Tuning a minibinder against a bacterial SprT metalloprotease

The target, a SprT family zinc-dependent metalloprotease or one domain of it: MENTDLQALYTELNATYFEGCLPPCRIAWSRQLTRAAGNIDVRQKTIKLSVPLLVDAFRVYSLFPTEYKVCGVLCDSSSLALREILKHEMIHLWLHVRGLPSGHTMEFRAKARAIGQPRTRHNITLPTPRSGWVYACPVCNNQFTRRRRYGHAVACSRCCKHFNGGQFDERFKLRGRKIIQKT

The starting binder, 66 residues long: EDLARLRGWRRLRVPFPLTAEQVAQAQARLRAEGARLVREQDRDGYRYYYYRLPAPRGYYLEFYSR

Structure prediction before any mutation:
């Protein structure tokens, strides 16, 4: 989000993932950056973040039943996407200050995996179809969703606790329905 | 606007078919945000929709249904 305190976020991520060792770095939003979600100039110590991709495109995709991945991390908000993009650019700076080649090298990939990024691409991934199941208790109408269907009978834990000592009770067996078309 | 006028623009694509209800919902929300329908096209048993977006600039949106 454009309202985010980017310097506070940089400081937090530096402490969390880089032992606080990265130098001061300017972080700015860019409306002109359209080919990538973020970039860094390691010499100028400036990170730019794309308004078109991190704010505008995310907003458009949110109109559809879709998932959003950034650097291999599932993001259900632009705030999470922002964090992952900034982490990615900070790895380039981390390599640079260590005197190493700052591209997508073996050291880059090792650091990325260490901080929870299984892929090295820093561009926003296209949406994937959402698939899942809505389960509901027929008695209390409590509902929740899952990505995968249960492979066995399950019952509403709330009702089972109230009426059957927390044990499985067929009266409260959850009913599932598929909520999203698969391609 | 004609899809030809969007040459050089980048595509935001929804890569799965929508139901008719999902299309109607998306079109209502797109209209409310100032997006403009540029083209509807039937292709390979699907109906494709192309929208010019007010943001991000330089992108068009593609989605489709049966």

The site centered on a helical stretch of the target, from Pro52 to Leu63, and the loop after it, which carries Phe64, Pro65 and Thr66. Target Thr34, Arg35 and Pro129 lay at the edges. The binder met this largely nonpolar surface with two strands, a helix and nearby loops. All structures and binding effects here came from prediction, so they are plausible estimates and not measurements. Each trial was compared with the baseline, the best design up to that point.

Trial 1. Leu18→Met changed a binder loop residue that rested against target Phe64. The calculation disfavored the swap and found no reliable pose. Methionine is nonpolar too, but its more flexible chain may have fitted the ring less securely. The starting design remained the baseline.

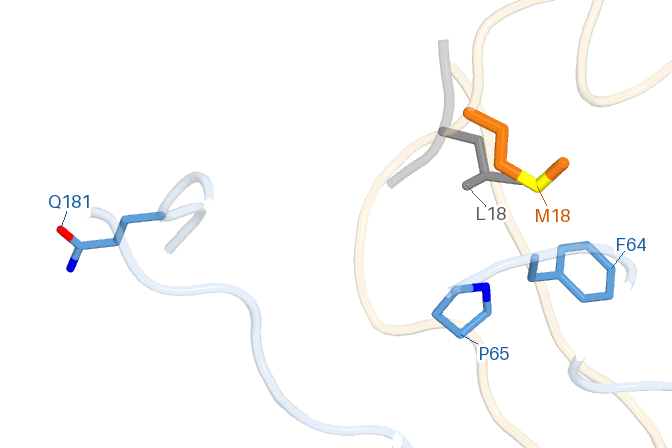
Leu18→Met near target Phe64 and Pro65, with the old side chain gray, the new one orange and target residues blue. In every panel, a dashed line is a polar contact in that particular model; the text follows the consensus of the predictions, so the two can differ.

Trial 2. Pro17→Ser, Glu33→Ser and Pro56→Arg came together. In the binder's loops, Pro17 had no steady contact and Pro56 touched target Pro52, Asp56 and Ala57; helical Glu33 formed a salt bridge with target Arg59. The variant was predicted to bind worse, had no convincing pose and was dropped. Losing the charge pair or loosening two proline-stiffened loops could each have contributed.

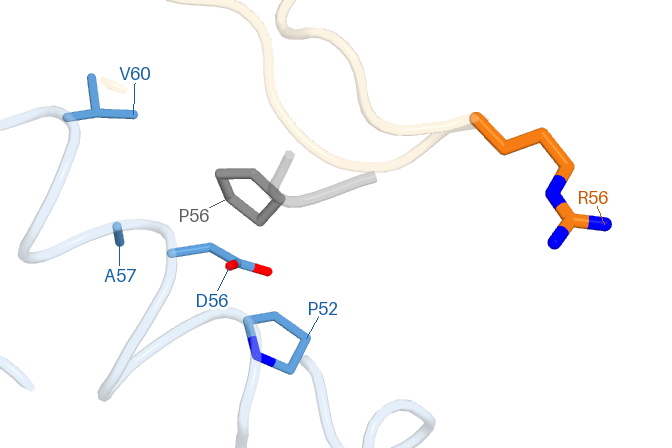
Pro56→Arg beside target Pro52, Asp56 and Ala57.

Trial 3. Ala55→Arg lengthened a binder loop residue lying against target Asp56. The modelled interface improved, making this the baseline. Arginine kept that contact and may have complemented the aspartate's negative charge, although it also approached the positive target residues Arg31 and Arg59.

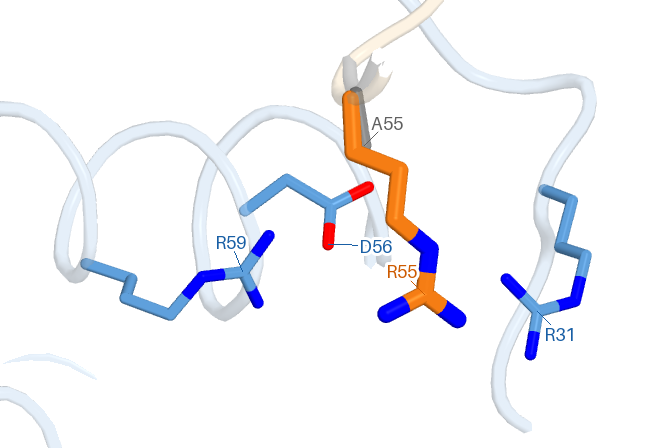
Ala55→Arg among target Arg31, Asp56 and Arg59.

Trial 4. Leu18→Tyr put an aromatic ring where the binder's leucine touched target Phe64. Predicted binding was far worse, with no dependable pose, so leucine stayed. Perhaps the larger side chain could not be accommodated with the surrounding residues as they then stood.

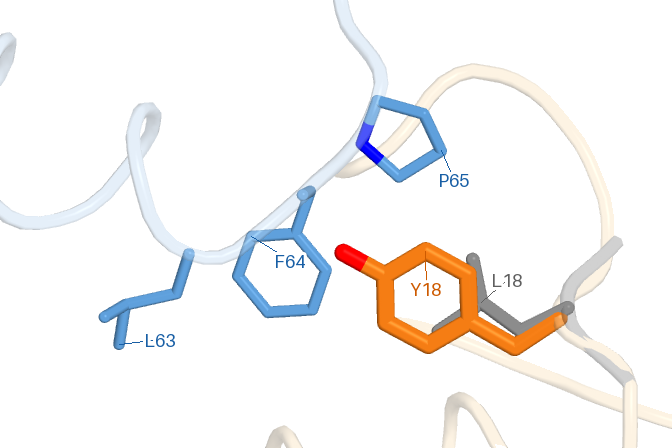
Leu18→Tyr near target Leu63, Phe64 and Pro65.

Trial 5. Tyr46→Arg altered a position on the binder's third strand with no steady target contact. The calculation favored it, and it was carried forward. Arginine made no steady contact either, but the pose shifted: binder Pro15, Leu18 and Glu33 picked up target Pro127, Pro65 and Leu63, respectively. Any benefit seemed indirect.

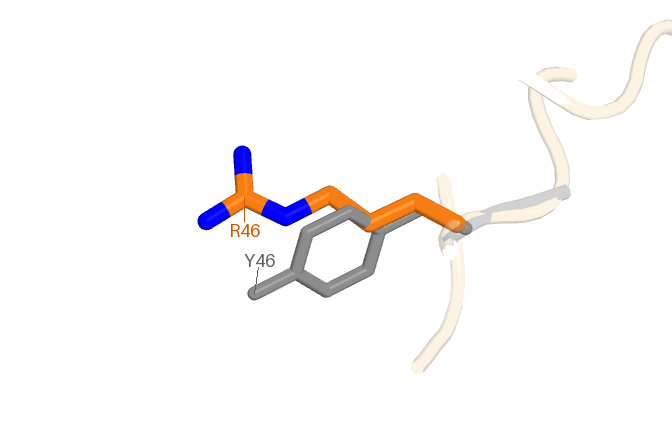
Tyr46→Arg, with no target residue close enough to be drawn.

Trial 6. This trial combined Phe16→Leu, Leu18→Tyr and Gln22→Tyr. On the binder's loop, Phe16 touched target Thr66, Thr128 and Pro129, and Leu18 touched Phe64 and Pro65; Gln22, in the helix, also met Pro65. The trio was predicted to bind better and became the baseline.

In a shifted pose, Leu16 lay against target Pro129 and Gln143. Tyr18 hydrogen-bonded to the backbone of target Phe64 and Pro65 while packing against both, plus Asn141 and Gln143. Tyr22 bonded to the target's Leu63 backbone and touched Pro65 and Asn141, and the binder's Pro17 backbone bonded to Gln143. Tyrosine offers a flat packing surface with a hydrogen-bonding tip, which seemed to suit this loop. Since Tyr18 had been disfavored alone, its fit probably depended on the accompanying swaps or on Arg46.

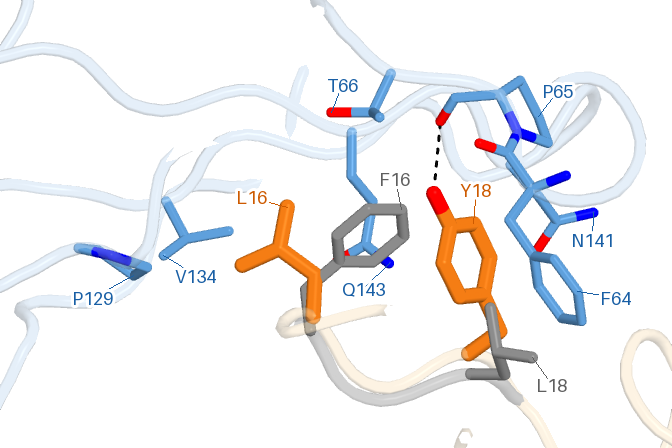
Phe16→Leu and Leu18→Tyr near target Phe64, Pro65, Pro129 and Gln143.

Trial 7. Arg10→Tyr, Tyr59→Arg and Leu61→Asn all fell on the binder's strands. Arg10 hydrogen-bonded to the backbone of target Thr34, close to the like-charged Arg35, while Tyr59 covered target Leu53 and Leu61 covered Val60. The calculation strongly disfavored the set, which gave no trustworthy pose and was discarded. Putting polar groups against two nonpolar residues was a plausible cost, as was losing the arginine's bond.

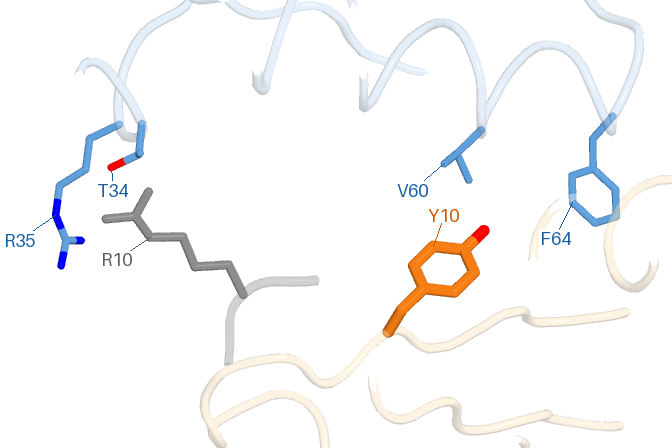
Arg10→Tyr near target Thr34 and Arg35.

Trial 8. Arg10→Glu reversed the binder's charge beside target Thr34 and Arg35, and Leu61→Ala shortened the side chain resting on target Val60. Predicted binding fell sharply and no clear pose emerged, leaving the baseline unchanged. Any attraction to Arg35 apparently could not offset the lost backbone bond, the reduced packing or both.

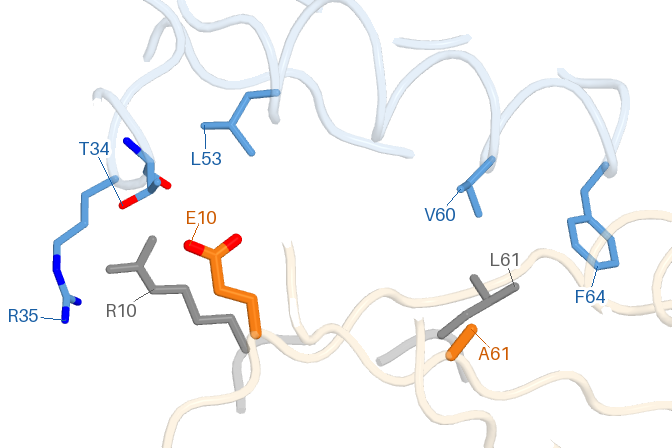
Arg10→Glu and Leu61→Ala near target Thr34, Arg35 and Val60.

Trial 9. The swaps were Glu1→Asn, Ala26→Ile and Tyr59→Phe. The binder's terminal Glu1 had no steady contact, helical Ala26 touched target Phe64, and Tyr59 lay on target Leu53. The modelled interface improved, and all three were kept. Ile26 reached both Leu63 and Phe64, Phe59 stayed on Leu53, and Asn1 remained free. Fuller nonpolar packing by isoleucine was a likely explanation, though it was never tested alone.

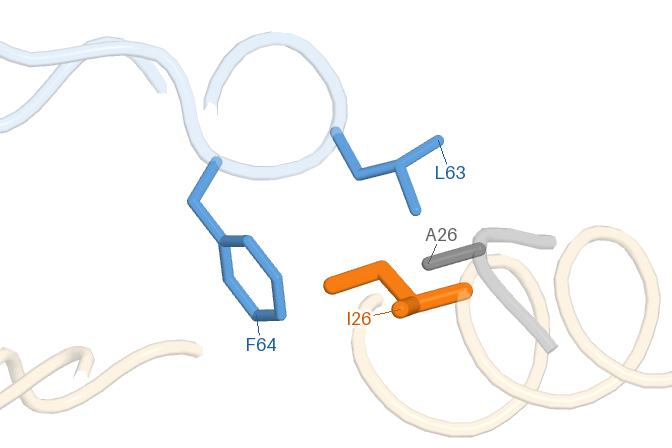
Ala26→Ile beside target Leu63 and Phe64.

Trial 10. Tyr18→Gln was paired with Leu30→Ile. Binder Tyr18 bonded to the backbone of target Phe64 and Pro65 and packed against them and Gln143, while helical Leu30 touched target Leu63. This pair was predicted to bind worse and was set aside. Gln18 retained only Phe64, Ile30 scarcely reached Leu63, and the binder's Pro17 lost its bond to Gln143. Both replacements seemed to cover the target less fully.

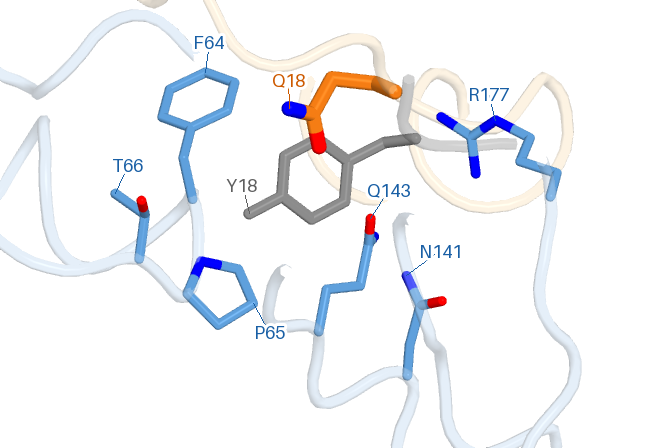
Tyr18→Gln near target Phe64, Pro65 and Gln143.

Trial 11. Pro15→Ile, Tyr22→His and Leu61→Val changed three binder contacts. Pro15 sat against target Leu126, Thr128 and Pro129; Tyr22 bonded to the Leu63 backbone and touched Pro65 and Asn141; Leu61 covered Val60 and Phe64. The calculation heavily disfavored the variant and could not place it with confidence, so the baseline held. Histidine and valine may have been too short, or the loop may have needed proline's rigidity.

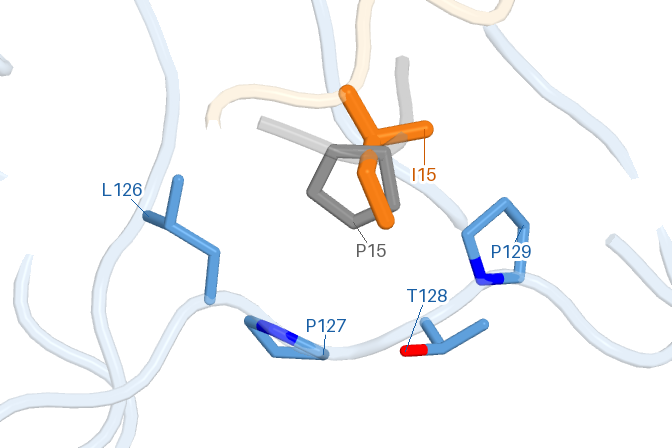
Pro15→Ile beside target Leu126, Pro127, Thr128 and Pro129.

Trial 12. Tyr18→Trp and Tyr22→Glu replaced the two binder tyrosines that packed around target Pro65 and bonded to the backbone from Leu63 to Pro65. The modelled interface deteriorated greatly, and neither swap was kept. Trp18 still touched target Phe64 and Pro65, along with Thr66, but made no backbone bonds. Glu22 only grazed Gln143 and Arg177, and the binder's Pro17 lost its bond to Gln143. Aromatic bulk at 18 apparently could not replace what the two tyrosines supplied.

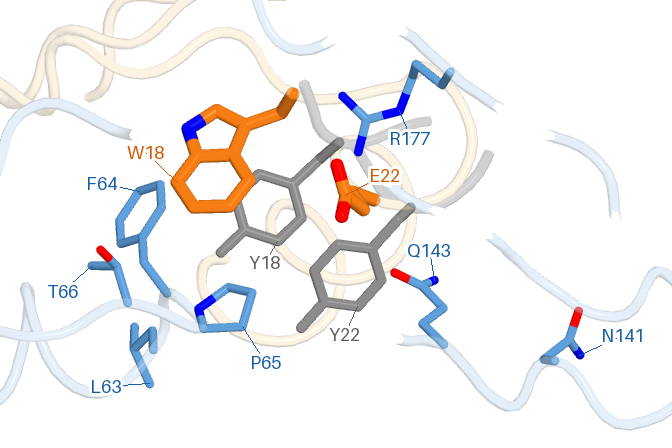
Tyr18→Trp and Tyr22→Glu around target Leu63, Phe64, Pro65 and Gln143.

Trial 13. Thr19→Ser trimmed a binder loop residue with no steady contact, while Arg46→Tyr restored the original residue where arginine just brushed target Gln181. The calculation favored the pair, which became the baseline. Ser19 lightly touched target Asn141 and Tyr46 had no steady partner. Nearby, binder Leu16 traded target Thr66 for Pro127, Val134 and Gln143. The swapped residues' own contacts did not explain the gain, and the reversal suggested that the preference at 46 depended on context.

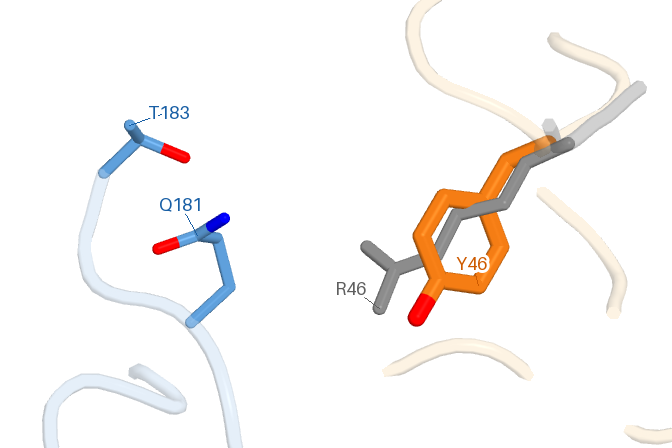
Arg46→Tyr near target Gln181 and Thr183.

Trial 14. Leu53→Val removed one carbon from a binder loop residue packed against target Val60. The variant was predicted to bind far worse, lacked a reliable pose and was dropped. Valine is shorter and branches closer to the backbone, so it may have missed Val60 or strained the loop.

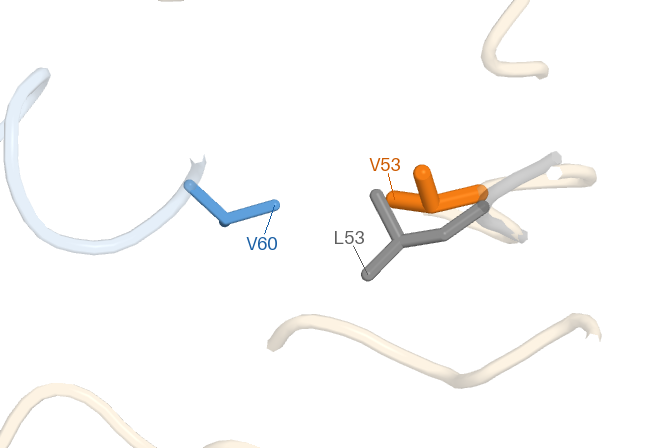
Leu53→Val beside target Val60.

Trial 15. Tyr18→Gln returned, now with Leu30→Lys and Glu33→Tyr. Binder Tyr18 bonded to the target's Pro65 backbone and touched Phe64, Pro65, Asn141 and Gln143. On the helix, Leu30 met target Leu63 and Glu33 paired with Arg59. Predicted binding dropped steeply, with no credible pose, and the baseline stood. Losing the ring, placing a charge against leucine and removing the salt bridge could all have mattered.

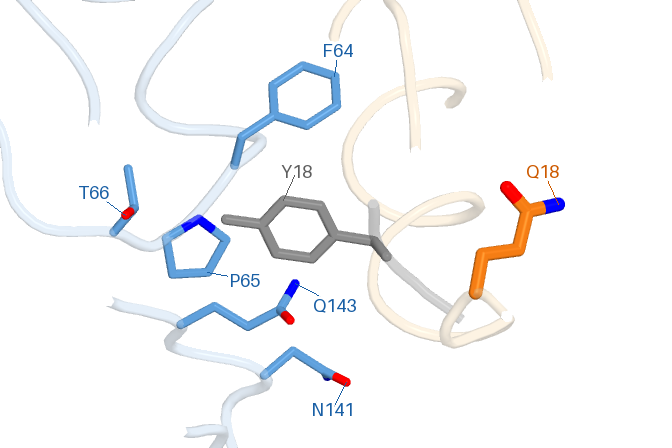
Tyr18→Gln near target Phe64, Pro65, Asn141 and Gln143.

Trial 16. Phe59→Tyr put a hydroxyl back on the binder ring touching target Thr34 and Leu53. The calculation was essentially indifferent, so phenylalanine stayed. Tyr59 bonded to the Thr34 backbone and packed on Pro52 and Leu53, but binder Arg10 lost its own bond to that backbone. One hydrogen bond may simply have replaced another.

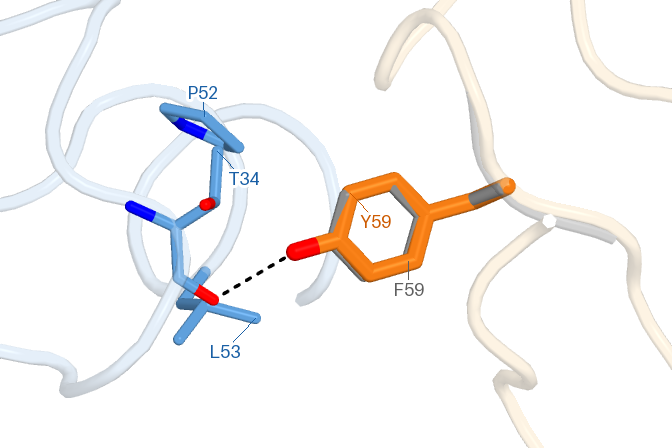
Phe59→Tyr among target Thr34, Pro52 and Leu53.

The best design came from trial 13. It had a confidently modelled interface and was predicted to bind far better than the start, carrying Glu1→Asn, Phe16→Leu, Leu18→Tyr, Thr19→Ser, Gln22→Tyr, Ala26→Ile, Ala55→Arg and Tyr59→Phe.

Its sequence: NDLARLRGWRRLRVPLPYSAEYVAQIQARLRAEGARLVREQDRDGYRYYYYRLPRPRGFYLEFYSR

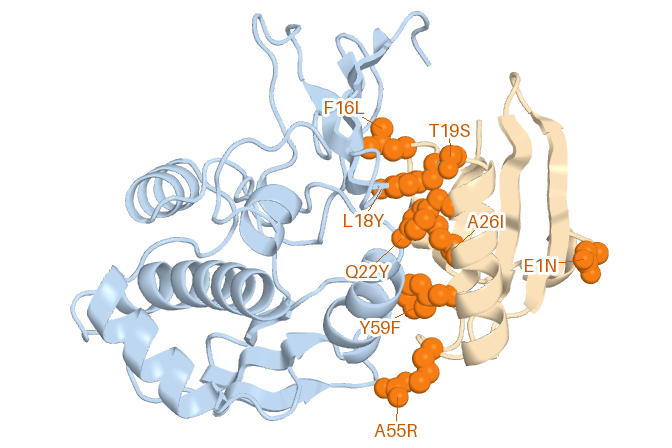
The final complex, with the target pale blue, the binder pale orange and side chains that differ from the start as orange spheres.

For this target, the predictions favored nonpolar cover over Val60, Leu63 and Phe64. Binder Leu12, Val14, Ile26, Leu30, Leu53, Leu61 and Phe63 supplied it, while either phenylalanine or tyrosine at 59 suited target Leu53. Around target Pro65, they favored tyrosines at binder positions 18 and 22, combining packing with backbone hydrogen bonds. These came alongside Pro15 and Leu16, which met the target's Leu126 to Pro129 loop. At the polar edges, the favored design paired binder Arg10 with target Thr34, Glu33 with Arg59, and Arg55 with Asp56.

The predictions argued against shortening binder Leu53 and against introducing Tyr18 alone into the early design. They also disfavored every combination that shortened Leu61, replaced Arg10 or Glu33, put a charge at 30 or 59, or removed either of the paired tyrosines, although those trials could not isolate the swap responsible.